Shaping a minibinder for an RNA 2',3'-cyclic phosphodiesterase

This site on the Legionellaceae RNA 2',3'-cyclic phosphodiesterase mixes arginines and lysine with aromatic and aliphatic side chains. A binder must satisfy charged groups, which are costly to pull from water, while covering the oily surfaces beside them.

Target sequence: MHTLRVFFAILFPSKTHVELANYLHALQEVFSPDCIRWVQPEKMHITLQFLGNLPQAQLMQVTENVRTALTNQPAFQLELGHLEWFPTAHRPKVVSLGIQPEAPLAKLSATMGNVLISLNVPIETRPFRAHLTLGRLMRNKIPKELLKTMTVPVFSPINVTKIYLIESRPEKGEQNYYSLAEFKLLAGMVS

Starting 65-residue binder: MEGLTLLEERKLALKIKRALPGLADDELFDILSEVFPQKDADEMVSFVEFVIFSTENGKDKIYLD

Modelled complex:
């Protein structure tokens, strides 16, 4: 059975990649290189749904049903916010930026989730938690209090006009991402 | 583990946790990261949280027939 590793995500414009790259340089001066494996800015994204290994034969069905479900979903604007430990400060696995507003992201995630359920594709059933991963924690040597003291710049607002279906391919010891499909949101008549 | 669907991956992970009943959550995370090296950190966090939540709430039986 041929499968593709896929997830639905929001990607960032070049301006946001530049802003994130600049912030990453600042973070790298504070944290030891052995503590955090930073995500390359061009690979940063907001995940809306993980599908895992999807049978290639099901890809077209998933894509077209999600496209239909998203036809009338409005575009919206996001802001990147606080630096935080994820999933929790008590047991952190990644350092991330919070995202506001969360409601339109949660609605997109749920809309796609309902399609996936109807196609018998398993999904995450726990509440959606919007975040942007900056790096993976490598060991227990993390000064948890440090994040609260760090300055977070004001990032440019992000206009979300498209959702992407992304294939993850492990190549030469890294994860590489390839866009398989785009889903245009309804142009904002009020924005 | 090539070609396993997310459901099959979840079943395998639950079997591993059942086979290792004294395992701390961080140890489980490390082991499952070795078994599923293709999952990035975000996916792995979500995946391990599923396994822990399912076991603590007795829902693992739904998957382990």

Nothing here is measured in a lab: every structure and outcome is computed. Each mutant is compared with the incumbent, the best design so far. Substitutions are always in the binder, and the partners they touch are the target's.

1. Q: What do L7→Y and D25→N do? L7 grazes target P122, and D25 forms a salt bridge with R91.
A: Predicted binding is essentially unchanged, so the incumbent stays. Y7 still grazes P122, while N25 has no lasting partner. Binder D26 picks up R91, perhaps compensating.

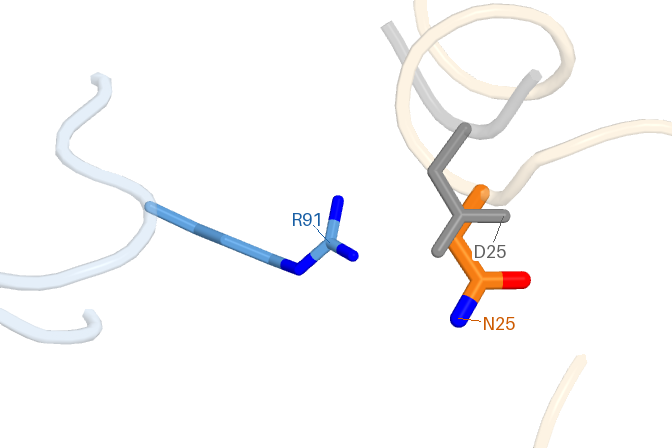
D25→N near target R91, with the old side chain gray, the new one orange and target residues blue. The close-ups each come from a single predicted structure, whose polar contacts are dashed; the text counts only contacts that most of the models share.

2. Q: How do L7→E and F29→H fare? L7 skims target P122, and F29 rests against K93.
A: The modelled interaction is about as strong, and neither is kept. E7 packs against P122 and H29 against K93, suggesting that either ring can cover the lysine.

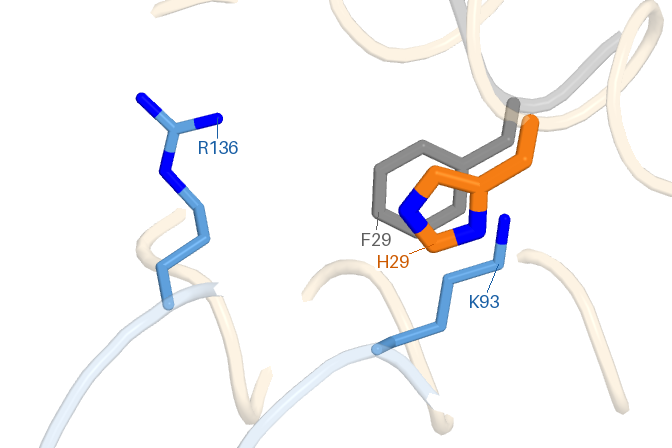
F29→H with target K93 and R136.

3. Q: What follows from L4→I, where the binder's backbone hydrogen-bonds to target N53?
A: Predicted binding holds level, as the incumbent remains. The bond survives, presumably because it does not involve the side chain.

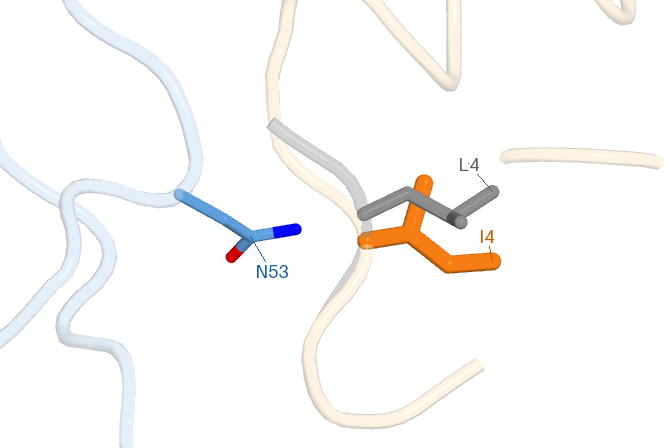
L4→I beside target N53.

4. Q: What about L7→M with Q38→Y? L7 brushes target P122, while Q38 lies against R5 and bonds through its backbone to Q175.
A: The mutant is a comparable predicted binder and is set aside. M7 packs on P122, and Y38 keeps both contacts while adding a backbone bond to R5. Extra contacts need not bring a gain.

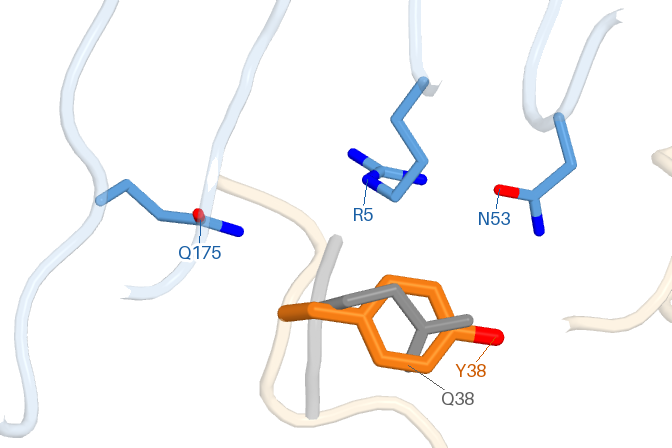
Q38→Y among target R5, N53 and Q175.

5. Q: What happens with A41→L in helix 3, where alanine touches target R136?
A: Predicted binding is improved, and this mutant becomes the incumbent. The pose shifts, and L41 reaches V94 and T133 as well as R136. The larger hydrophobic side chain probably fills space that alanine leaves empty.

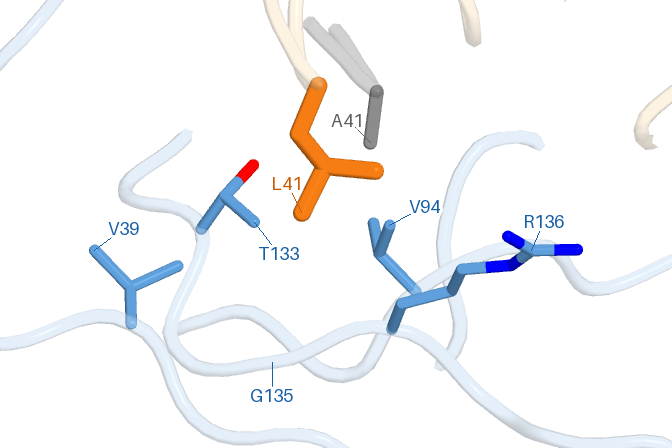
A41→L with target V39, V94, T133, G135 and R136.

6. Q: How do Q38→M and E56→F perform? Q38 now lies against target R5 and P170, and E56 pairs with R91.
A: The modelled interaction gets much weaker, so both are dropped. The binder docks differently, with M38 just reaching F50 and F56 lacking a steady partner. Losing the salt bridge may matter, but neither substitution is tested alone.

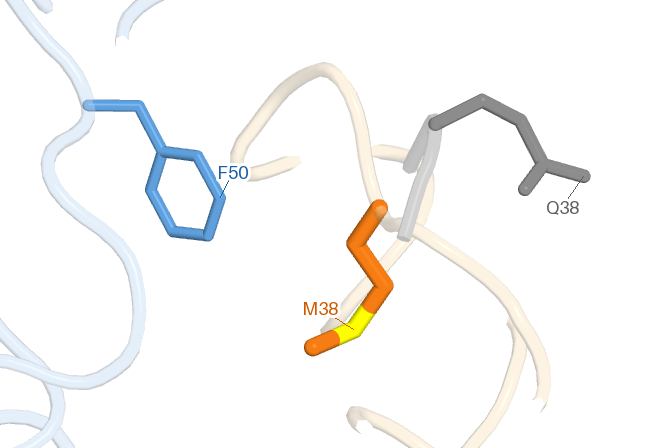
Q38→M near target F50, with the old binder overlaid on the new pose.

7. Q: What comes of Q38→E with E49→M? Q38 contacts target R5 and P170, while E49 touches P87 and forms salt bridges with R126 and R129.
A: This is a better predicted binder, and both substitutions carry forward. In a shifted pose, the E38 backbone bonds to Q175 and M49 packs against F86 and R126. Covering an aromatic ring may outweigh the lost salt bridges, though the added charge at 38 could also contribute.

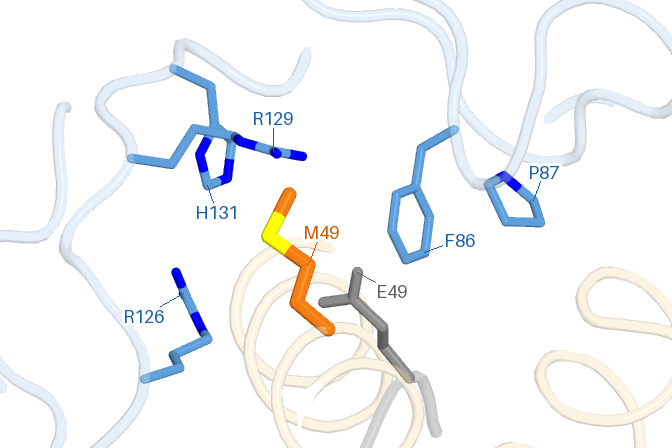
E49→M amid target F86, P87, R126, R129 and H131.

8. Q: Where do A24→P and E38→K lead? A24 grazes target R91, and the E38 backbone bonds to Q175.
A: Predicted binding is sharply reduced, and the incumbent stands. No reliable pose emerges. Lysine may be repelled by nearby target R5, or proline may distort its loop.

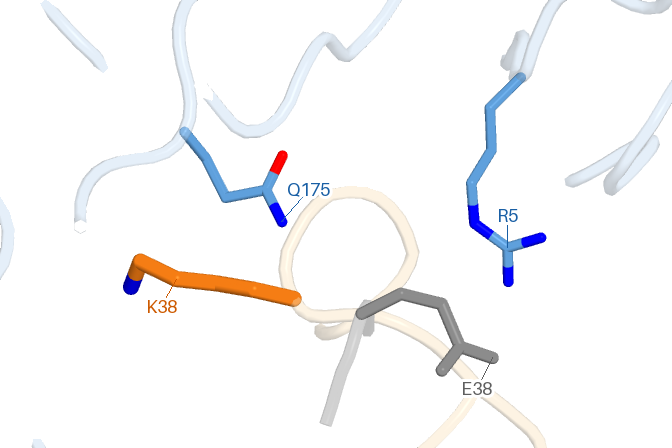
E38→K with target R5 and Q175, overlaid on the earlier pose.

9. Q: What is the effect of G3→E and E43→L? G3 skims target N53, while E43 pairs with R5 and lies against F50.
A: The mutant is a poorer predicted binder and is discarded. E3 hydrogen-bonds to T3 and N53, and L43 retains F50. However, both binder E9 and position 43 lose their salt bridges to R5, a plausible cause.

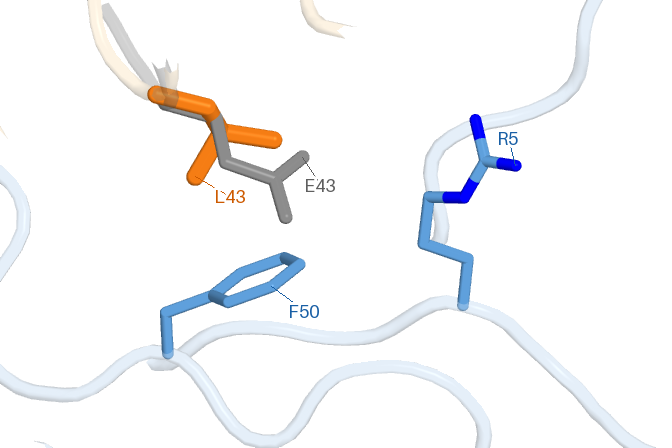
E43→L beside target R5 and F50.

10. Q: How do E9→I and D25→P turn out? E9 pairs with target R5, and D25 now rests on P87.
A: The modelled interaction weakens greatly, and neither is retained. The binder's placement becomes uncertain. Isoleucine cannot pair with arginine, and proline may disturb helix 2, where asparagine is tolerated in mutant 1.

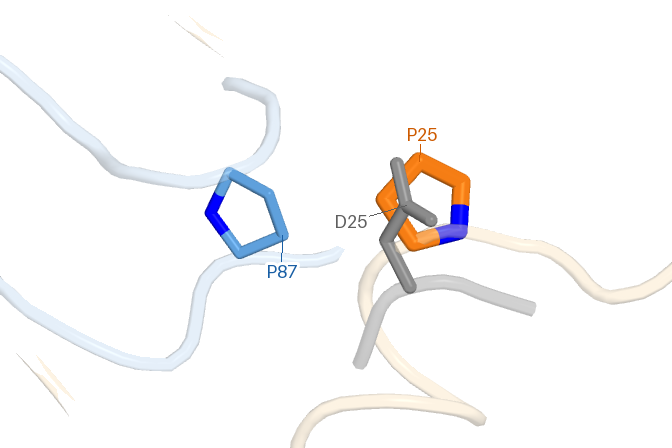
D25→P next to target P87.

11. Q: What do K39→P and I62→L bring? K39 sits near the like charge of target R5, and I62 brushes T125.
A: Predicted binding falls steeply, leaving the incumbent in place. With no trustworthy pose, contacts cannot explain it. Proline might bend the loop unfavorably, outweighing any relief from repulsion.

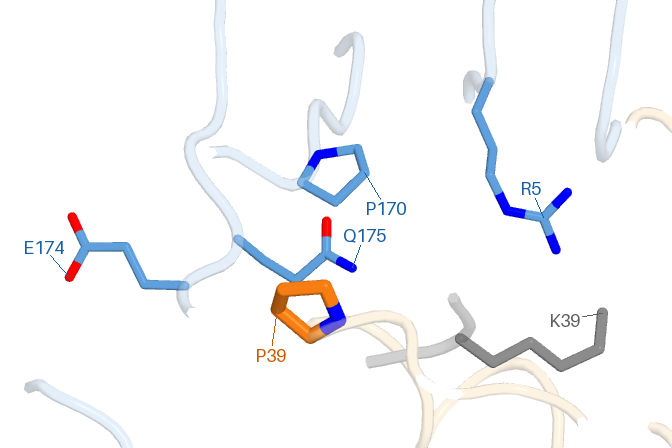
K39→P with target R5, P170, E174 and Q175, overlaid on the earlier pose.

12. Q: What results from D30→Y and F47→K? D30 forms salt bridges with target K93 and R136, while F47 grazes E124.
A: This is a far poorer predicted binder, without a dependable pose, and it is dropped. Tyrosine removes the charge pairing, while losing F47 could loosen the binder's own fold.

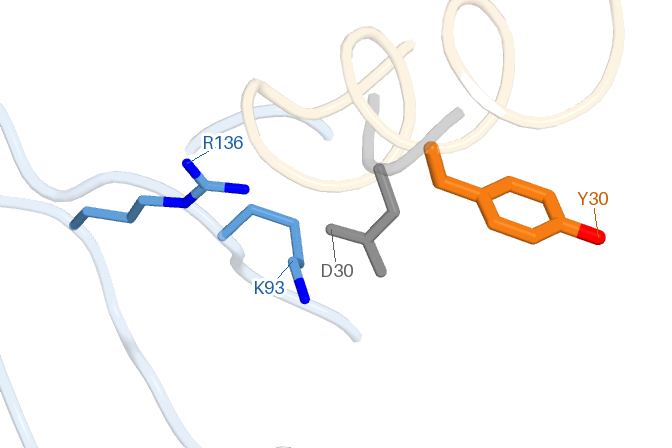
D30→Y near target K93 and R136, overlaid on the earlier pose.

13. Q: What about E2→S with S46→H? E2 has no steady partner, while S46 touches target F50 and hydrogen-bonds to R126 through side chain and backbone.
A: The modelled interaction gets far weaker, so the incumbent stays. S2 remains unengaged. The pose shifts, and H46 meets F86 instead of F50, keeping only the backbone bond to R126. Histidine is probably too bulky here.

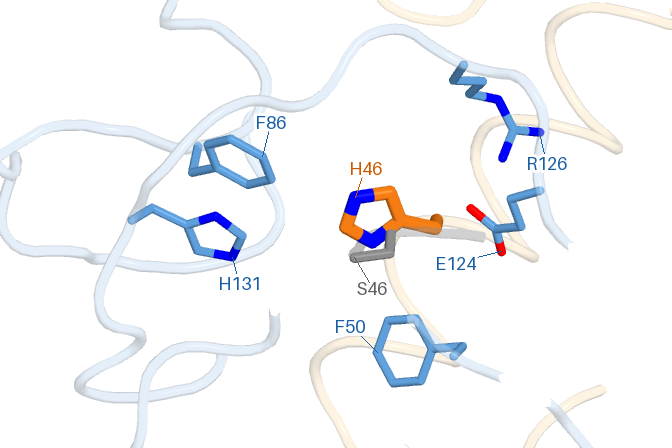
S46→H among target F50, F86, E124, R126 and H131.

14. Q: How do D40→G and I52→L fare? D40 touches target Q175 and hydrogen-bonds to Y177, while I52 skims F86 and P87.
A: Predicted binding is greatly reduced, and both are abandoned. No convincing pose is found. Glycine removes a hydrogen-bonding group and may slacken the loop, although L52 could share responsibility.

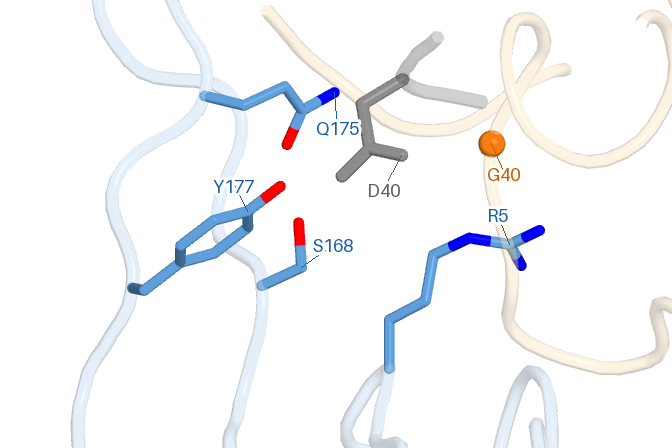
D40→G with target R5, S168, Q175 and Y177, overlaid on the earlier pose.

15. Q: What follows from T5→N and L12→V, when neither old residue steadily touches the target?
A: The modelled interaction gets stronger, giving a new incumbent. N5 packs against target P122, while V12 makes no lasting contact. Binder L6 gains L51, E27 gains R91 and S46 gains E124, so the benefit may be indirect.

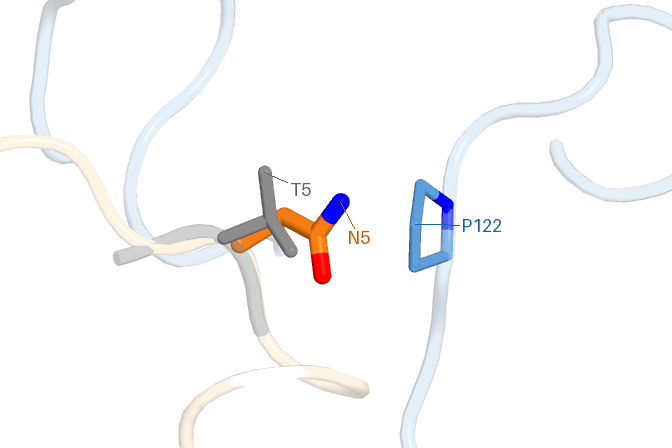
T5→N beside target P122.

16. Q: What do R10→I and S54→T do? R10 brushes target T125, and S54 has no steady partner.
A: Predicted binding is improved, and both are kept. I10 only grazes I123, and T54 only grazes T125. Binder F50 gains packing on target R126, while N5 leaves P122. Removing a positive charge near a basic site may help, but the contacts give no clear explanation.

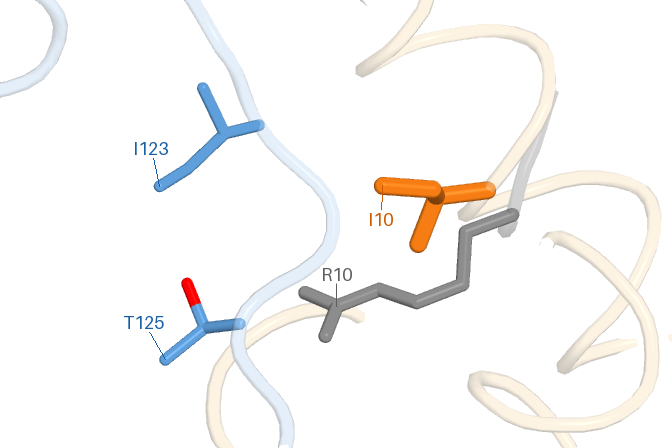
R10→I with target I123 and T125.

Mutant 16 is the best design overall, a far better predicted binder than the start, with a confidently modelled interface. It carries T5→N, R10→I, L12→V, Q38→E, A41→L, E49→M and S54→T.

Final sequence: MEGLNLLEEIKVALKIKRALPGLADDELFDILSEVFPEKDLDEMVSFVMFVIFTTENGKDKIYLD

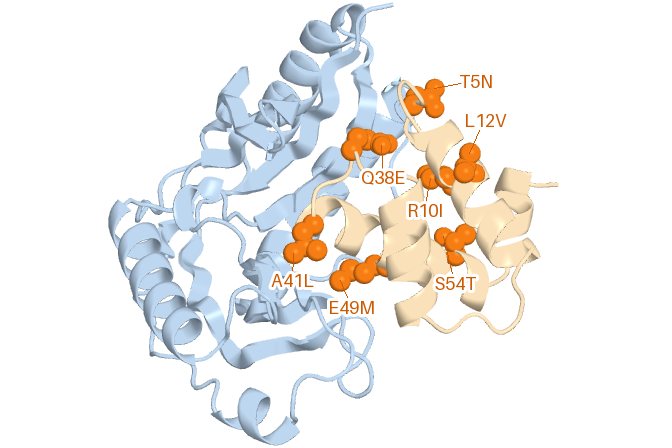
The final complex, with the target pale blue, the binder pale orange and side chains that differ from the start as orange spheres.

The predictions favor a hydrophobic helix 3 face flanked by acidic residues. The clearest evidence is for leucine at binder 41, against target V94, T133, G135 and R136. Binder V45, V48 and M49 cover target F86, binder F50 and F53 lie along R126, and binder L6 sits on L51 and P122.

Around these, the models favor carboxylates: binder E9 and E43 for target R5, D26 and E27 for R91, D30 for K93 and R136, and D40 for Y177. Binder D42, never varied, hydrogen-bonds to target H45, T47, H131 and T133. Position 46 appears to need a small polar side chain, whereas 4 and 7 tolerate the changes tried.

The predictions argue against stripping the acids at 9, 30, 40 or 43, adding bulk at 46, placing lysine at 38, or putting proline at 24, 25 or 39. Each warning comes from a double mutant, so individual blame remains uncertain.